The target is an amine oxidase from an unclassified Streptomyces, possibly a single domain of the enzyme.

Target sequence: MADLKATVTWTDVREALPREGVPVAAAITGRYPAGSEDGDAAPGEEFWLVATMYFTPRHFDNGEVTRDCFVDSDGVIRFPCTPGSDGGVTHWAELPTLPGTRTHFLGGEEVGPALRNAWRTASDT

Starting minibinder: SRRKTLENALETVEDLAAKLAKGEMPQDMVKIHAQKVLDAMEKQGIDVSEFKAENSGPFPSDEELLEFLRRLIELLRRELQ

Co-folded model of the target and the binder:
């Protein structure tokens, strides 16, 4: 078998938030700007960006604490929101693993041990 | 303000220590958050060079990282007096 398949379930942030520090697929809502006449998208039409983020009840950065937010690897902060908002996270999904394999997710709390181990092994050679 | 920054930092390190002690947060995540706290303290003029050096290296056990956090809490409390 060459193909491996996995099911993705999107969870509404109003129903549940992901475990702290676990990287997830975050669905970030946006809307196309009004007044465009190029015809590629209807003005105000909702779209979603999908990015890897983790949720945290406490994010300290530069002396400020932000509560109950999603954070990406660049430090961009987004908030759980209802559909129709701009720039917030409406849904999240567990990232798929590769079935039958050891899978690690970059950008999350569990990724550090894997990267540290790989870096240590490279340094030893 | 300086005081608000240090109060937020103290609460953050106390939270890290509690989660680490309960096995709820791995060392790497604790160290990432601790680095942000140390950076903010340095911006406030506090000499954290030894803490930064320790945080950049490995901690052989959770107990050693927890003791590091307790020392950081003590420093923050002294600065808030």
């Amino acid at each position: 078998m060459a193909d491996l398949k996995a099911t993705v379930t999107w969870t509404d942030v109003r129903e549940a938030l992901p475990r702290e520090g676990v990287p997830v697929a975050a669905a970030i809502t946006g809307r196309y700007p009004a007044g465009s006449e190029d015809g590629d998208a209807a003005p105000g039409e909702e779209f979603w960006l999908v990015a890897t983020m983790y949720f945290t009840p406490r994010h300290f950065d530069n002396g400020e604490v932000t509560r109950d937010c999603f954070v990406d690897s660049d430090g961009v902060i987004r908030f759980p929101c209802t559909p129709g908002s701009d720039g917030g996270v409406t849904h999240w999904a567990e990232l798929p693993t590769l079935p039958g394999t050891r899978t690690h997710f970059l950008g999350g709390e569990e990724v550090g041990p894997a990267l540290r181990n790989a870096w240590r092994t490279a340094s030893d050679t | 303000s300086r005081r608000k920054t240090l109060e937020n930092a103290l609460e953050t390190v106390e939270d890290l220590a509690a989660k680490l002690a309960k096995g709820e947060m791995p060392q790497d995540m604790v160290k990432i958050h601790a680095q942000k706290v140390l950076d903010a303290m340095e911006k406030q003029g506090i000499d954290v060079s030894e803490f930064k050096a320790e945080n950049s290296g490995p901690f052989p056990s959770d107990e050693e990282l927890l003791e590091f956090l307790r020392r950081l809490i003590e420093l923050l409390r002294r600065e808030l007096q």

All structures and shifts in binding described here are computed predictions, and none has been checked by measurement.

## Step 1: Lys19

What does K19H, in the binder's first helix, do to the starting baseline?

Prediction: Predicted affinity is lower. Lys19 lies against target Glu20 and forms a salt bridge with it, whereas the variant has no reliable binding pose. Histidine is shorter and mostly uncharged, so it probably cannot sustain that pairing.

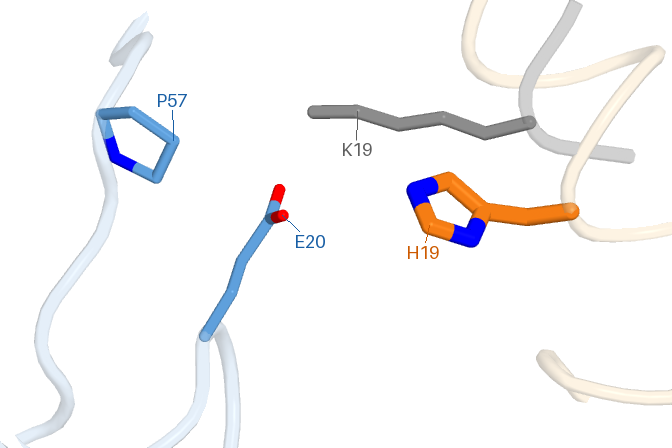
K19H near target Glu20 and Pro57, with the old side chain gray, the new one orange and target residues blue. These views use one predicted model apiece and draw its polar contacts as dashes; the discussion ignores those that don't recur across predictions.

## Step 2: Thr12 and Lys19

How do T12R and K19R, both in helix 1, fare together?

Prediction: The calculation strongly disfavors them and finds no dependable pose. Binder Thr12 hydrogen-bonds to target Arg58 and rests against both it and Phe60, so arginine here could bring crowding and repulsion. K19R keeps the charge facing target Glu20 but alters its shape. The two effects cannot be separated.

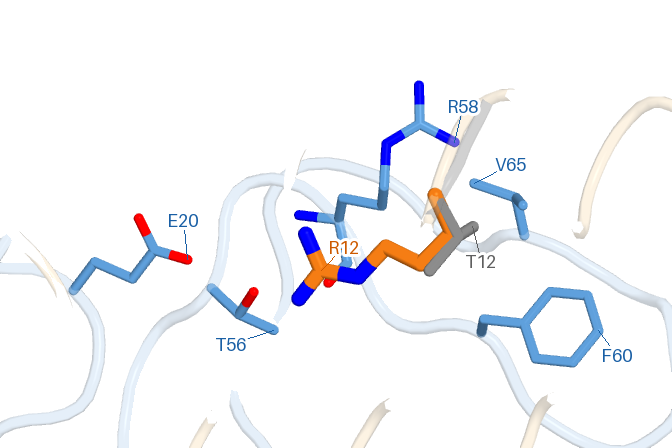
T12R overlaid on the baseline pose, with target Glu20, Thr56, Arg58, Phe60 and Val65.

## Step 3: Ala17 and Pro26

What follows from A17R in helix 1 plus P26S in the next loop?

Prediction: The variant scores level with the baseline and is not kept. Neither residue at binder position 17 touches the target steadily. Serine gives up Pro26's contact with target Glu109, which suggests that contact matters little.

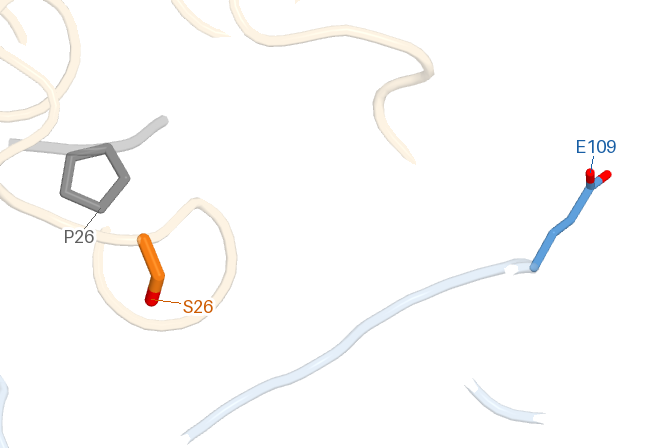
P26S beside target Glu109.

## Step 4: Glu11

What happens with E11F in helix 1?

Prediction: Predicted affinity is far lower. Binder Glu11 forms a salt bridge with target Arg58, and with phenylalanine the complex has no trustworthy pose. A neutral ring presumably makes a poor substitute for the acid's charge.

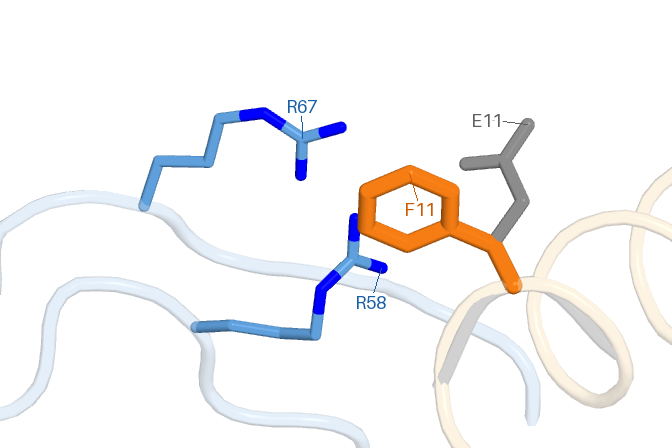
E11F overlaid on the baseline pose, with target Arg58 and Arg67.

## Step 5: Thr12 and Lys43

How does T12V in helix 1 perform alongside K43T in helix 2?

Prediction: The pair scores far below the baseline, and its placement becomes uncertain. Valine resembles threonine in shape but lacks the hydroxyl that bonds to target Arg58. Threonine at 43 may be too short to keep lysine's hydrogen bond to target Asn62. Either loss could be responsible.

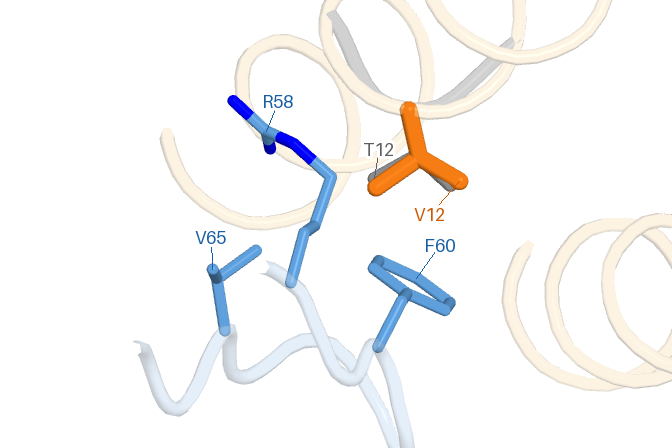
T12V overlaid on the baseline pose, with target Arg58, Phe60 and Val65.

## Step 6: Ala9 and Pro26

What if P26S is combined with A9L in helix 1?

Prediction: This combination is heavily disfavored by the calculation, with no settled pose. Binder Ala9 sits against target Phe60, where leucine may not fit. Since P26S was tolerated in step 3, crowding at position 9 is plausible, though A9L is not tested alone.

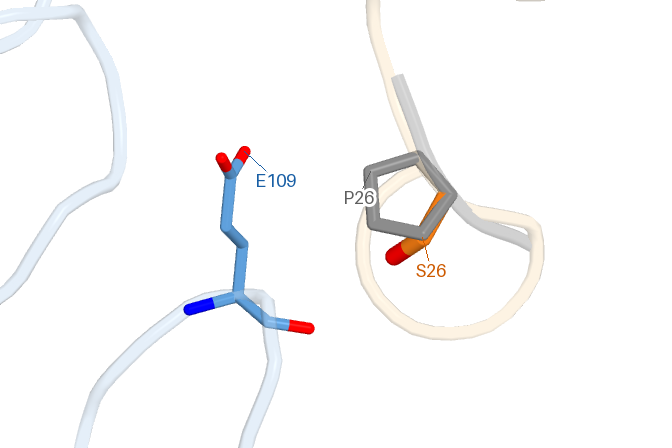
P26S overlaid on the baseline pose, with target Glu109.

## Step 7: Asn8

How does N8W, in helix 1, compare with the baseline?

Prediction: It scores far below it. Binder Asn8 nestles against target Phe60 and Val65 and hydrogen-bonds to the backbone of Gly63. Tryptophan yields no convincing pose, probably because its large ring cannot reproduce that compact, polar fit.

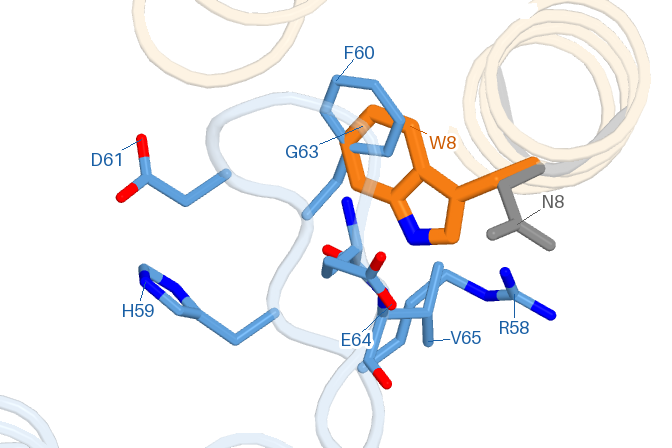
N8W overlaid on the baseline pose, with target Arg58, Phe60, Gly63, Val65 and their neighbours.

## Step 8: His33

What is the effect of H33K in helix 2?

Prediction: Predicted affinity is higher, and this becomes the baseline. Histidine only grazes target Arg58. Lysine forms a salt bridge with target Glu20 and hydrogen-bonds to Thr56 and the Arg58 backbone, while binder Met29 gains contact with target Gly21. Lysine's reach and charged tip seem well matched to this cluster of oxygen atoms.

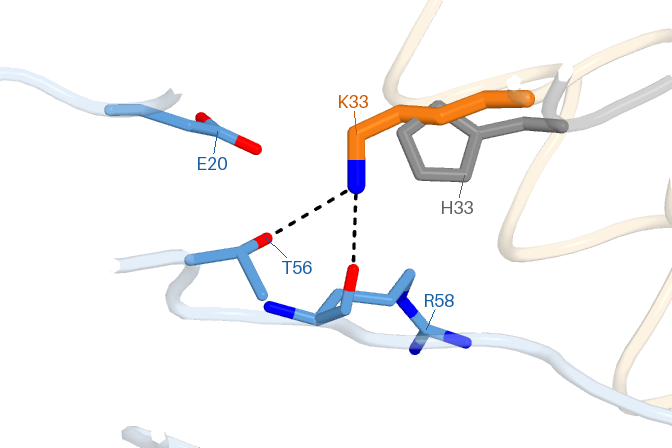
H33K with target Glu20, Thr56 and Arg58.

## Step 9: Ala40

What does A40R, further along helix 2, do?

Prediction: The calculation strongly disfavors it. Binder Ala40 lies against target Phe60, and the arginine variant cannot be placed with confidence. A methyl group probably lets the helix approach the ring closely, whereas a long, charged side chain gets in the way.

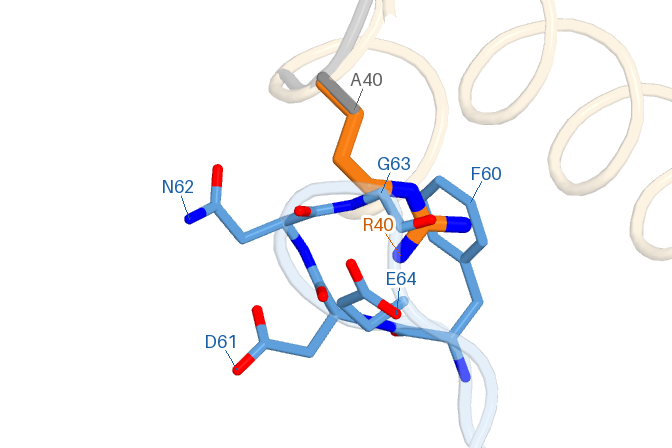
A40R overlaid on the baseline pose, with target residues Phe60 through Glu64.

## Step 10: Glu64

How does the design respond to E64A in its fourth helix?

Prediction: Predicted affinity is essentially unchanged, and the baseline stays. Neither glutamate nor alanine makes a lasting contact with the target, consistent with a position outside the interface.

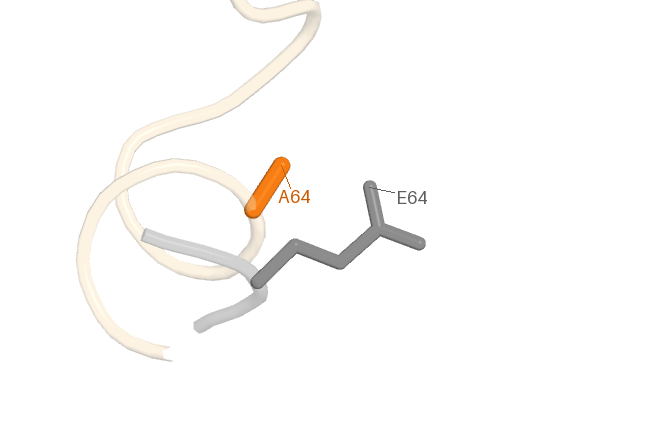
E64A, with no target residue near enough to draw.

## Step 11: Met25

What comes of M25K, in the loop between helices 1 and 2?

Prediction: It scores below the baseline. Methionine rests against target Glu20, and lysine forms a salt bridge with it instead. Binder Glu11 also gains a bridge to target Arg67. However, binder Thr12 and Lys33 lose their hydrogen bonds to target Arg58 and Thr56, respectively, and binder Met29 leaves target Gly21. The new pairings apparently fail to repay the disruption.

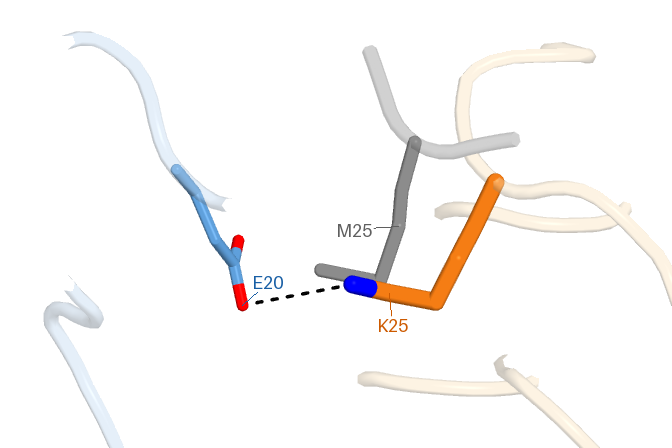
M25K beside target Glu20.

## Step 12: Lys36

Where does K36Q, in helix 2, leave the design?

Prediction: The calculation has no real preference, so the change is not adopted. Lysine contacts target Asp61 and forms a salt bridge with it, while glutamine merely brushes target His59 and Phe60. The bridge seems dispensable, perhaps because water competes for both charges.

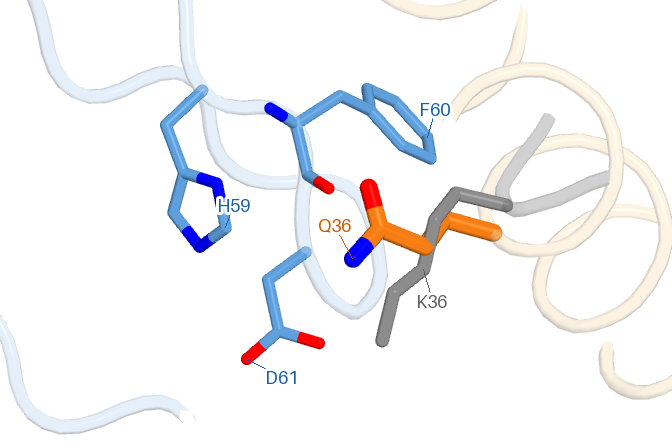
K36Q with target His59, Phe60 and Asp61.

## Step 13: Ala9

What does A9R do in helix 1?

Prediction: Predicted affinity is much lower, and no credible pose emerges. Arginine replaces the binder's small methyl group against target Phe60. As suspected with leucine, there may be too little room for a larger side chain.

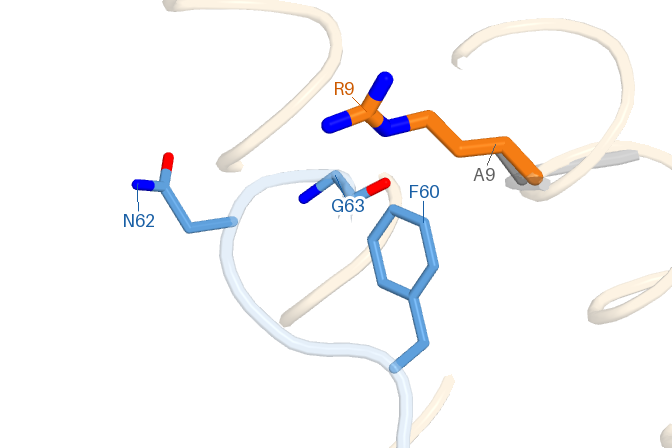
A9R overlaid on the baseline pose, with target Phe60, Asn62 and Gly63.

## Step 14: Lys36

How does K36Y fare in helix 2?

Prediction: It is favored by the calculation and carried forward. Tyrosine gives up the salt bridge to target Asp61 but lies across His59, Phe60 and Asp61. Binder Asp15 also no longer sits close to the like-charged target Glu20. Since glutamine made no difference, the gain probably comes from the ring's broad contact rather than from removing lysine.

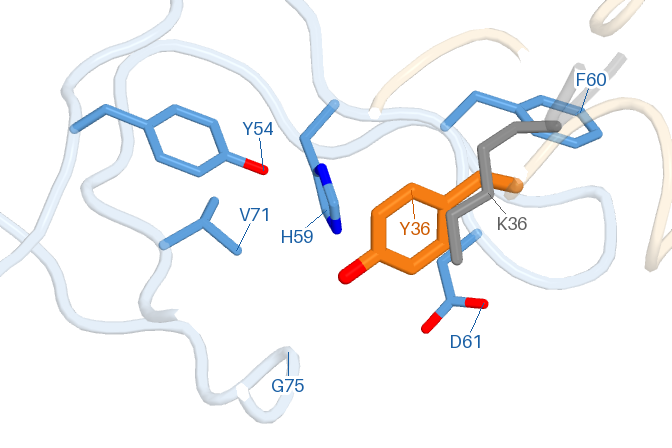
K36Y with target Tyr54, His59, Phe60, Asp61, Val71 and Gly75.

## Step 15: Thr12

What is the result of T12E in helix 1?

Prediction: It scores about even with the baseline, which keeps threonine. Glutamate trades the hydrogen bond to target Arg58 for a salt bridge and rests against both Arg58 and Phe60. Either side chain offers the arginine an oxygen, which may explain why they are interchangeable.

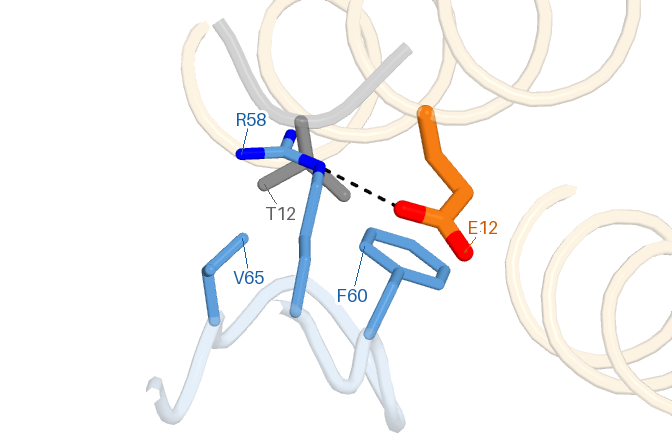
T12E with target Arg58, Phe60 and Val65.

## Step 16: Asp28 and Lys31

What do D28N and K31Y, early in helix 2, do together?

Prediction: The pair scores above the baseline and replaces it. Binder position 28 touches target Phe105 before and after. Tyr31 now meets that ring too, whereas lysine had no steady contact, and binder Asn8 gains a backbone hydrogen bond with target Arg58. Aromatic contact and less charge beside Phe105 could both help, but neither change can be credited alone.

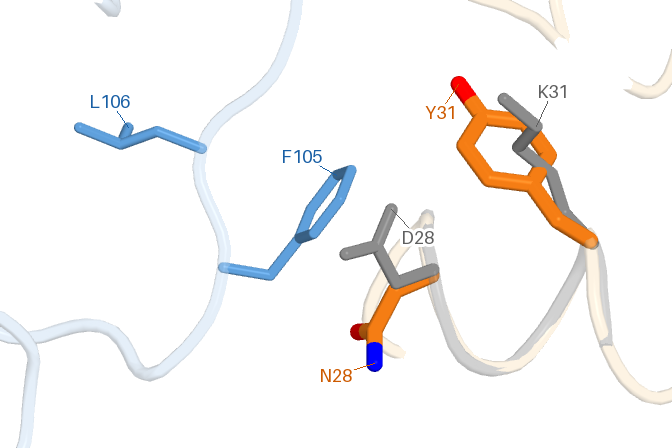
D28N and K31Y with target Phe105 and Leu106.

## Step 17: Met25

How does the loop change M25R compare with the baseline?

Prediction: Predicted affinity is far lower. Arginine replaces methionine's contact with target Glu20 by a salt bridge, which does not explain so large a drop. Binder Lys19 and Lys33 already pair with that acid, so further positive charge, whether lysine or arginine, may crowd the site.

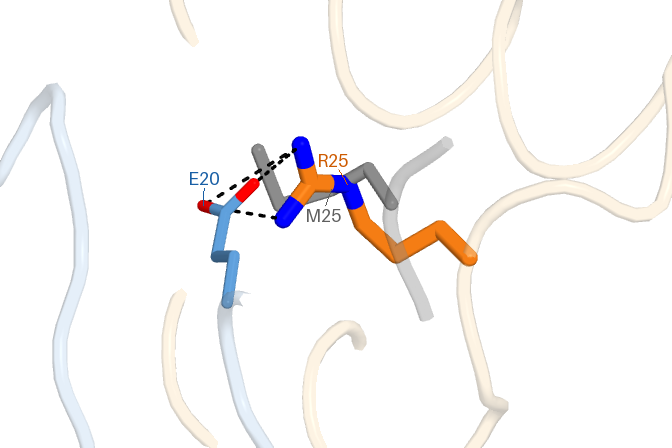
M25R beside target Glu20.

## Step 18: Ala9

What happens with A9I in helix 1?

Prediction: The variant scores far below the baseline and has no reliable pose. Isoleucine is hydrophobic, like target Phe60, which binder Ala9 touches, but it is also bulky and branched. Taken with leucine and arginine, this points to size as the constraint.

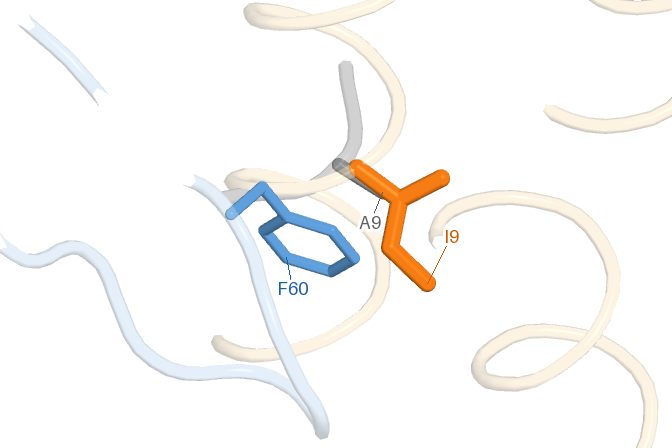
A9I overlaid on the baseline pose, with target Phe60.

## What the predictions favor

The best design comes from step 16 and carries D28N, K31Y, H33K and K36Y. Its predicted affinity is far higher than the start's, and its interface is modelled with confidence.

Final sequence: SRRKTLENALETVEDLAAKLAKGEMPQNMVYIKAQYVLDAMEKQGIDVSEFKAENSGPFPSDEELLEFLRRLIELLRRELQ

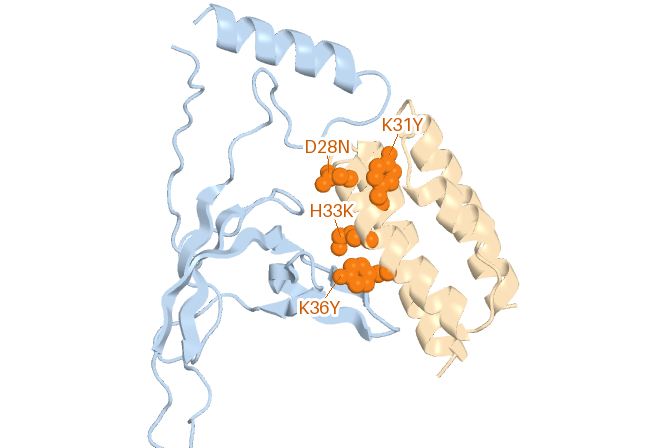
The final complex, with the target pale blue, the binder pale orange and side chains that differ from the start as orange spheres.

The predictions favor a close fit around target Phe60, supplied by binder Asn8, Ala9, Thr12, Tyr36, Val37 and Ala40. Positions 9 and 40 appear to need small side chains, position 8 a compact polar one, and position 36 benefits from an aromatic ring.

Target Arg58 is best served by an acid at binder position 11 and threonine or glutamate at 12. Target Glu20 suits lysines at binder positions 19 and 33, with neutral Met25 alongside, and Lys33 also reaches target Thr56 and the Arg58 backbone. Beside target Phe105, binder Asn28 and Tyr31 are favored as a pair.

The calculation argues against bulk at binder positions 8, 9 and 40, losing the charge at 11 or 19, and adding positive charge at 25, even when that creates a salt bridge.